# Designing a nanobody against the PGDYG protein

The target is the PGDYG protein, or possibly one domain of it: MNYKVEVKCQAVQFDGNLVNMPNWFLDRFAVAKQNNEWLLFDDDNGESVIQLGDYVVLYPDDGLEIVPADVFATRFTAYA

The starting binder is a nanobody of 118 residues: EVQLQESGGGLVQAGGSLRLSCAASGSITNILQTGWYRQAPGKQREVVAVIKSNGRTFYVDSVKGRFTISRDNAKNTVYLQMNSLKPEDTAVYYCNVGYLDDTYLEEWGKGTLVTVSS

Here is the predicted structure of the unmutated complex.
């Protein structure tokens, strides 16, 4: 049996500037810059490497995905 | 601008404890997060722990359960309580901050040396 479901999520493109991040990002994550890398901290997962231009995607079940910009453009569609 | 002063380092035996202090003064109202970093001899500086202005804390795996980051808002001071210290924790420890209009300061202080002997 083949099934599909539409999943709505929140996403923001990471640009290295905290002022540009929405409250849901700032409330949940911390970022650090070390050795020309950016690290994203999440309570449950520790640190992940994130690149400028990546999208941080938050799903309704609090699932986190870090998605390169070109992949984001092909997988995600904005909605009203 | 903000001024940061690290203190509390020293020589301690393995299994011992130390508490580091990061005192902040100046333009502190825009600070979103404060981080502790360390640099061991011959290694690159690495993040150890972060505390957000909302009080949430984050740790690298190598220090989880042994180190605790905390903040005293009355003193504008962030602490790093280091327990169960190991020789591999030997490093110069630095604090740094993230701002609303800038993610982190580019300048680093002198830090505070922690030496853990076996």

The site spans the target's helical residues L18, V19 and L26 to R28, strand residues A30 to Q34, L39, F41, D42 and E47, and nearby loops. All three binder CDRs and part of the framework meet it. Numbering is sequential along each chain rather than by an antibody scheme.

Every structure and outcome here comes from computation, not experiment. Each mutant is compared with its parent, the best design so far, and all mutations are in the binder.

## 1. K52R and R56Q

This CDR2 pair is predicted to bind worse. In the parent, K52 hydrogen-bonds to the backbone of target L26 and F29, while R56 forms a salt bridge with target D43. Glutamine lacks the charge for that bridge, but the mutant's position is too uncertain to show what fails. The starting design remains the parent.

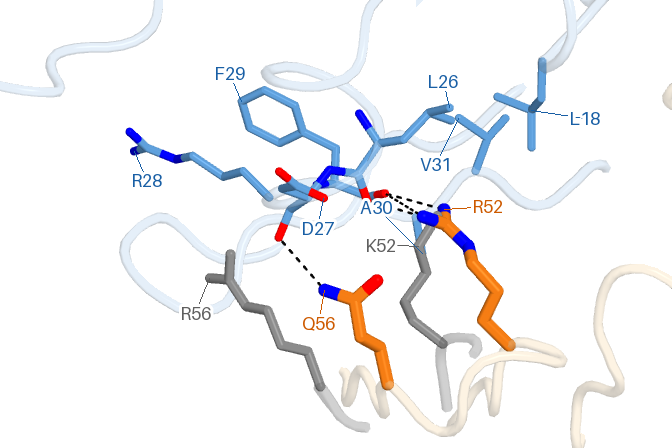
K52R and R56Q near target L26 to A30, with old side chains gray, new ones orange and target residues blue. These views use one predicted model apiece and draw its polar contacts as dashes; the text follows the consensus of the predictions, so the two can differ.

## 2. F58L and Y99E

Computed binding goes down, and neither mutation is kept. Binder F58, in CDR2, lies against target F29, A30 and F41 to D43, whereas Y99, in CDR3, only grazes target L18. Losing the well-packed ring is a plausible cause, although no reliable pose is available to check this.

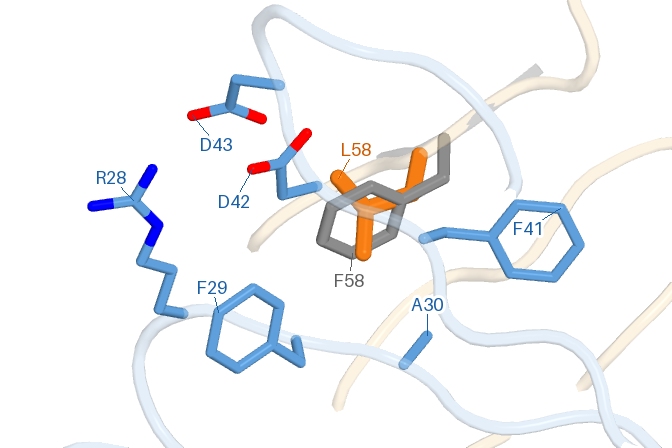
F58L beside target F29, A30 and F41 to D43.

## 3. K52L

This single mutation is predicted to strengthen binding greatly. Leucine gives up lysine's backbone hydrogen bonds and rests against target F29 and A30. Partly burying a charge costs favorable interactions with water, so a nonpolar side chain probably suits this spot better. Elsewhere, binder Y104 reaches target W38, and binder R45 loses a hydrogen bond to target N35. The mutant becomes the parent.

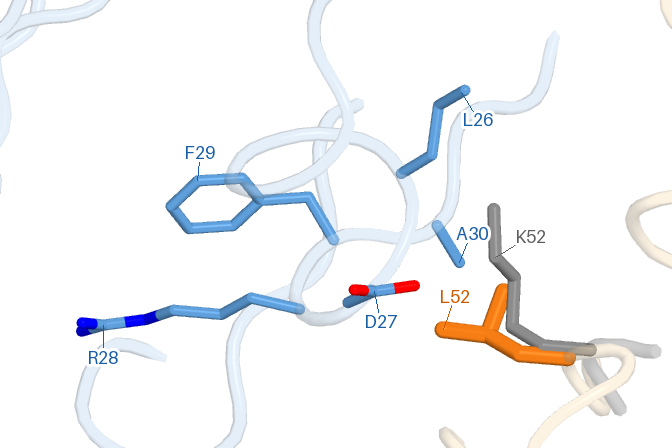
K52L beside target L26 to A30.

## 4. L32F and L100D

The pair is predicted to be advantageous and is carried forward. In CDR1, L32 touches target L18 and L26; the larger phenylalanine keeps both and adds target V19. CDR3 position 100 only brushes target V19 before and after. Fuller coverage of a hydrophobic patch is the likelier explanation, though the mutations are not tested separately.

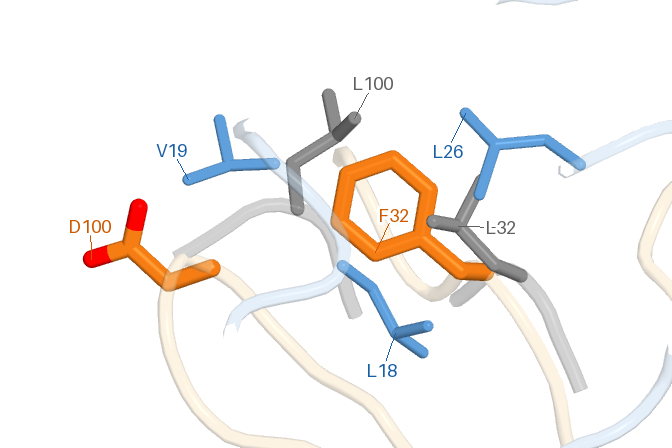
L32F and L100D near target L18, V19 and L26.

## 5. G98L and L105N

Computed binding goes up with these CDR3 mutations. Leucine at 98 supplies a side chain to cover target L18, which glycine scarcely reaches. Asparagine at 105 hydrogen-bonds to target N17, where leucine had no stable contact. Each matches its partner's chemistry, so either or both may help, even as binder T103 loses its contacts. Both pass into the new parent.

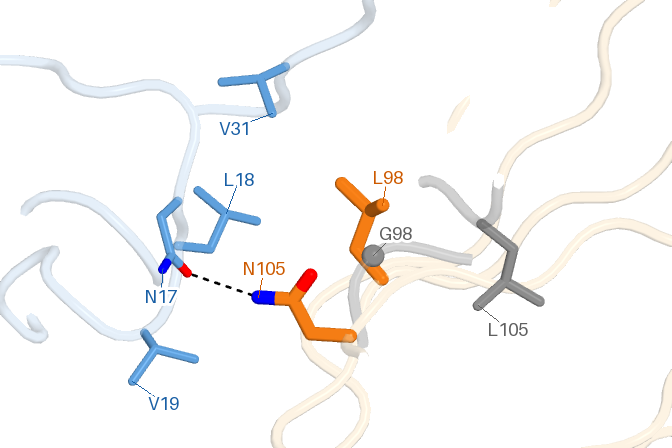
G98L and L105N near target N17, L18, V19 and V31.

## 6. S53N and D102L

This mutant is predicted to bind much worse and is discarded. CDR2 position 53 makes no lasting contact in either form. In CDR3, L102 meets target F14, G16 and L18, which aspartate did not. However, binder Q33 leaves target L18, and the bond from binder N105 to target N17 disappears. The new packing may come at the expense of the old.

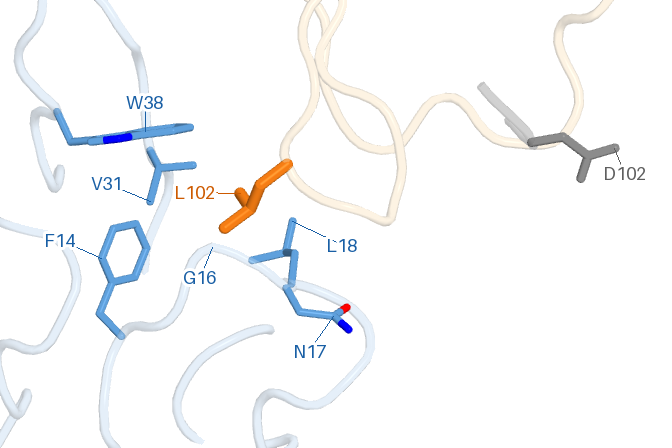
D102L near target F14, G16 and L18, with the old binder overlaid on the new pose.

## 7. L52K

Restoring lysine is predicted to be highly damaging, so leucine stays. K52 still touches target F29 and A30 and adds hydrogen bonds to the backbone of target L26, D27 and F29. Yet binder Q33 again loses target L18, and binder N105 loses target N17. Together with mutant 3, this suggests that the bonds do not repay the cost of placing a charge here.

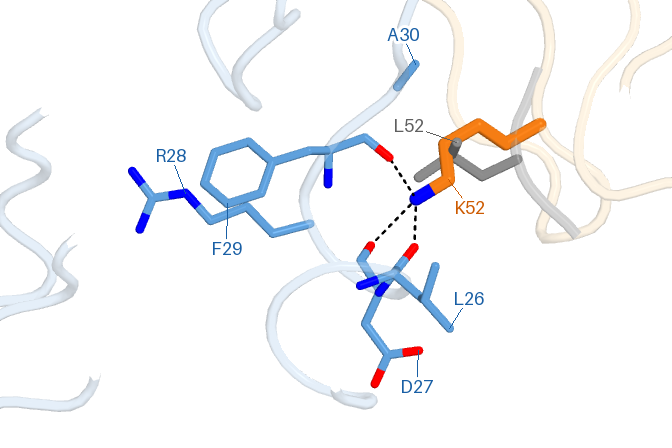
L52K beside target L26 to A30.

## 8. R56P and N105S

Computed binding falls sharply, and the parent stands. In this parent, R56 only skims target D27, R28 and D43; proline retains a faint contact with D27 and may constrain the loop. The shorter serine at 105 loses the hydrogen bond to target N17. Binder F32 and Q33 also lose some packing, so the cause cannot be localized.

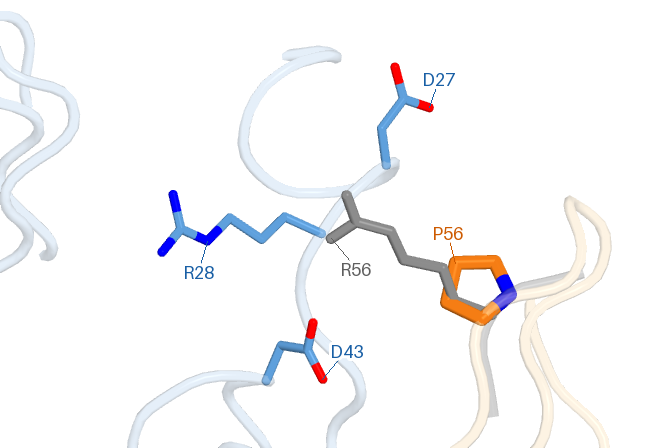
R56P near target D27, R28 and D43.

## 9. F32V and Q33Y

These CDR1 mutations are predicted to weaken binding severely and are dropped. Valine reaches only target L18, leaving V19 and L26. Tyrosine trades glutamine's hydrogen bond to the target V31 backbone for one to the target K33 backbone. The whole binder shifts, and its Y37, V47 and V50 lose packing on target A32 or A30. The original pair appears to help seat the binder.

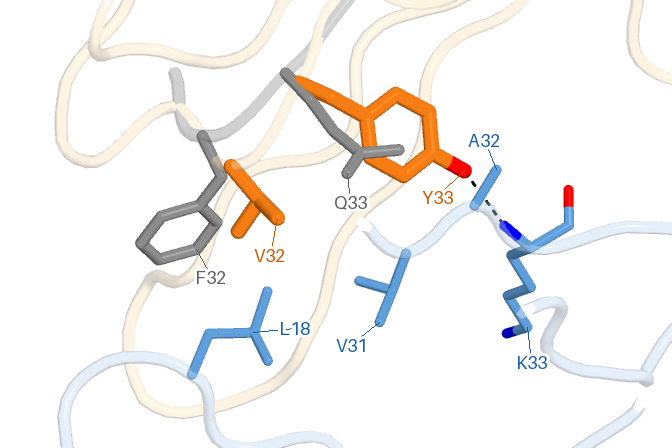
F32V and Q33Y near target L18 and V31 to K33, with the old binder overlaid on the new pose.

## 10. F32E and Q33F

A large drop in computed binding follows, leaving the parent unchanged. No trustworthy pose emerges. In the parent's arrangement, glutamate would face hydrophobic target L18, V19 and L26, and phenylalanine's side chain could not hydrogen-bond to target V31. Either mismatch might be responsible.

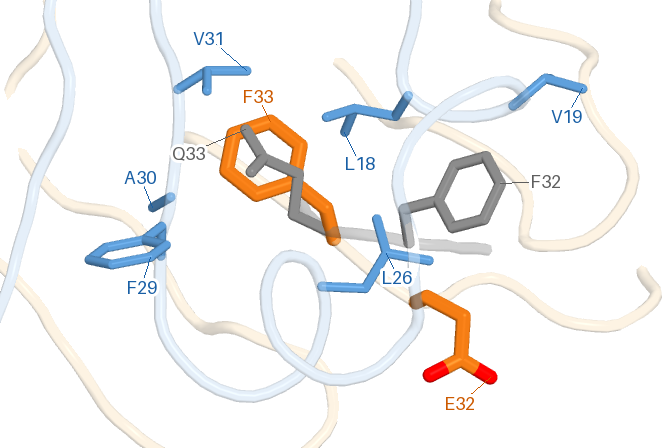
F32E and Q33F overlaid on the parent's pose, near target L18, V19, L26 and V31.

## 11. F58M

Methionine is predicted to bind worse, so F58 is retained. The new side chain keeps target A30, F41 and D43 and exchanges D42 for F29. Such similar contacts explain little, but a flat, rigid ring may fit this surface better than a flexible chain.

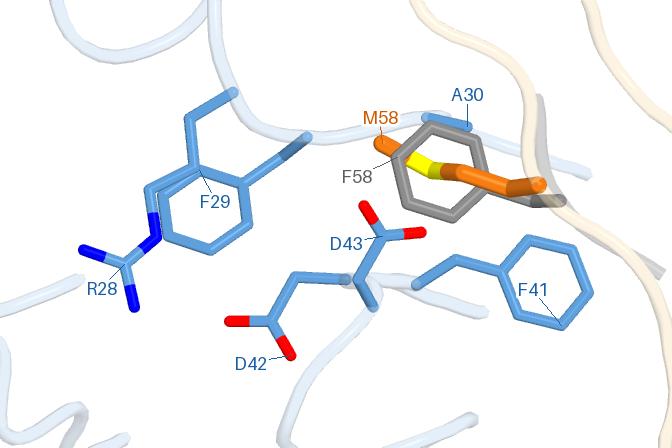
F58M beside target F29, A30 and F41 to D43.

## 12. F32T and F58I

Replacing both rings is predicted to be very damaging, and neither change survives. Small, polar threonine hardly reaches target L18 and L26 and loses V19. Isoleucine keeps most of F58's partners, swapping target D43 for F29. Binder R56 also approaches the like-charged target R28, and binder N105 loses target N17. Several losses may therefore add up.

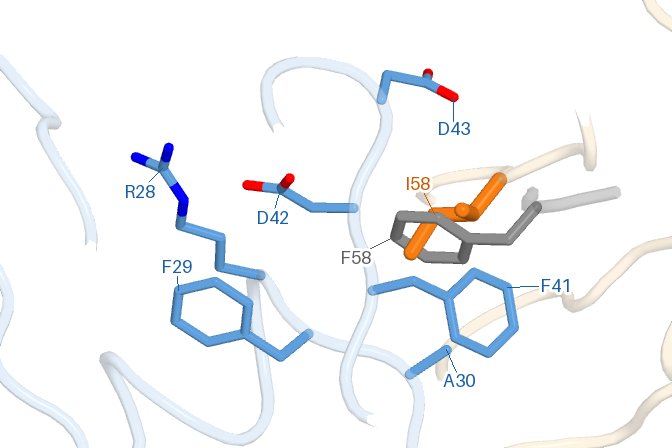
F58I beside target F29, A30 and F41 to D43.

## 13. R56N and L98G

This pair is predicted to bind far worse and is set aside. Glycine removes the side chain that covers target L18, while asparagine shortens and neutralizes a residue at the edge of the site. The model cannot place the mutant with confidence, so their shares are unknown.

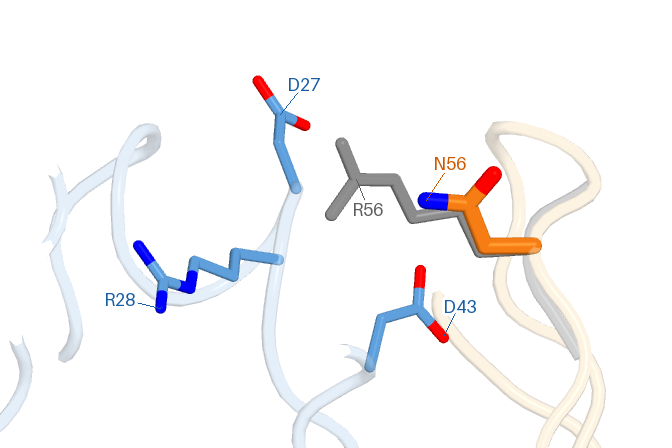
R56N overlaid on the parent's pose, near target D27, R28 and D43.

## 14. R56K and F58V

Computed binding declines, and the parent is kept. Lysine preserves the charge and gains a hydrogen bond to the target R28 backbone, but the smaller valine loses target D43. Binder V60 also leaves target F41, and binder N105 leaves target N17. The new bond apparently does not compensate.

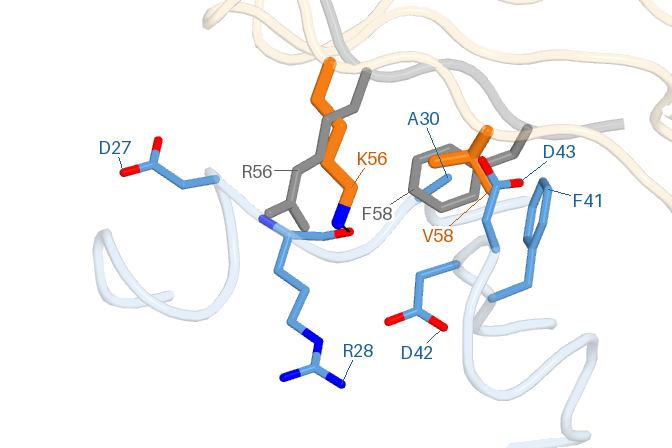
R56K and F58V near target R28, A30 and F41 to D43.

## 15. F58Y and L98F

These mutations are predicted to be tolerated, with binding about unchanged. Tyrosine keeps the ring's packing and adds a hydrogen bond to the target R28 backbone. Phenylalanine at 98 extends from target L18 to V31 and W38, while binder Q33 loses target A30. The added contacts bring no net gain, so the parent continues.

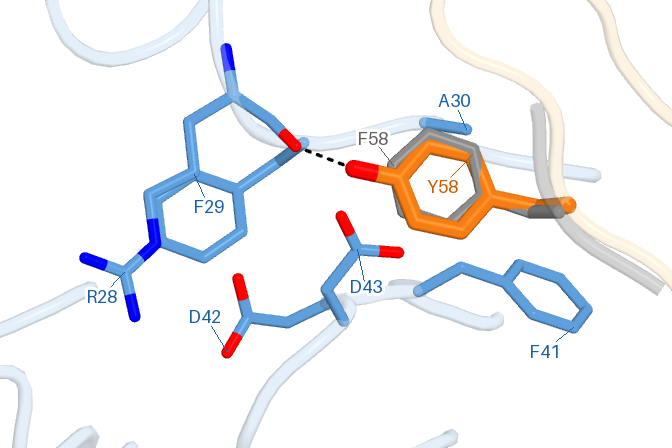
F58Y beside target R28, A30 and F41 to D43.

## 16. R56Q and N105T

The pair is predicted to weaken binding markedly and is not adopted. Glutamine removes the positive charge near target D27 and D43, and threonine replaces the amide that bonds to target N17. With no dependable pose, the contacts cannot settle which matters.

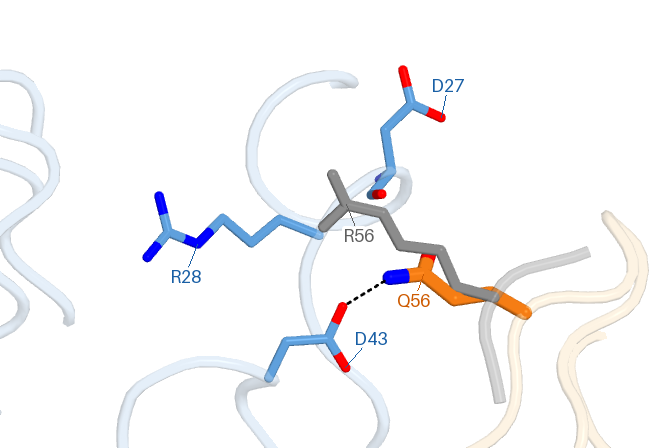
R56Q near target D27, R28 and D43.

## 17. V50H and Y59R

Computed binding goes down steeply, and these CDR2 mutations are rejected. Histidine keeps valine's contact with target A30 and reaches F41, while arginine loses tyrosine's faint touch on F41. Binder V60 loses target F41, and binder N105 loses target N17. The bulkier, more polar histidine may crowd this nonpolar surface, though its effect is not isolated.

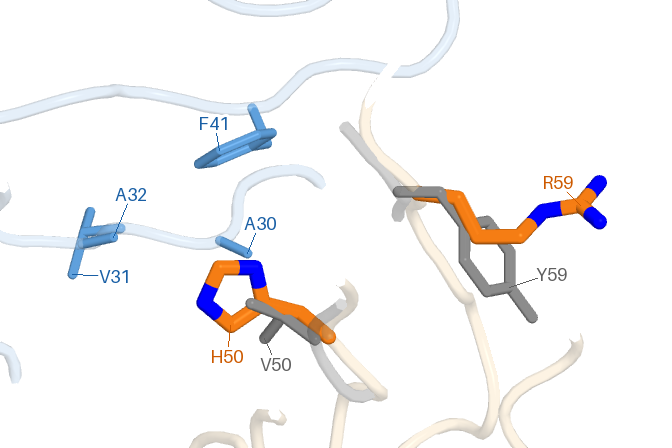
V50H and Y59R near target A30, A32 and F41.

## What the predictions favor

The best design is mutant 5, which carries L32F, K52L, G98L, L100D and L105N. It has a confidently modelled interface and is predicted to bind far better than the starting nanobody.

Its sequence is: EVQLQESGGGLVQAGGSLRLSCAASGSITNIFQTGWYRQAPGKQREVVAVILSNGRTFYVDSVKGRFTISRDNAKNTVYLQMNSLKPEDTAVYYCNVLYDDDTYNEEWGKGTLVTVSS

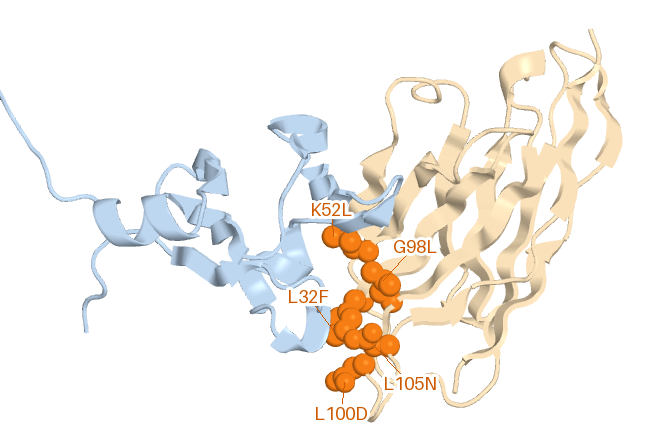
The final complex, with the target pale blue, the binder pale orange and side chains that differ from the start as orange spheres.

The predictions favor nonpolar cover for the target's hydrophobic surfaces. The clearest case is leucine rather than lysine at binder position 52, against target F29 and A30. An aromatic ring suits binder position 58, over target A30 and F41 to D43, with binder V47, V50 and V60 packing nearby. Target L18, V19 and L26 appear to want a large hydrophobic residue at binder position 32, supported at L18 by another at 98, though that evidence comes from paired mutations.

Polar contacts complete the interface: binder Q33 bonds to the target V31 backbone, binder N54 to the target D27 backbone, and binder N105 to target N17. Every mutant that replaces binder R56 fares worse, but each has a second mutation, so keeping arginine is only a precaution.

The changes to avoid are lysine at binder position 52, small or charged residues at 32, loss of the ring at 58, and extra contacts that displace existing ones.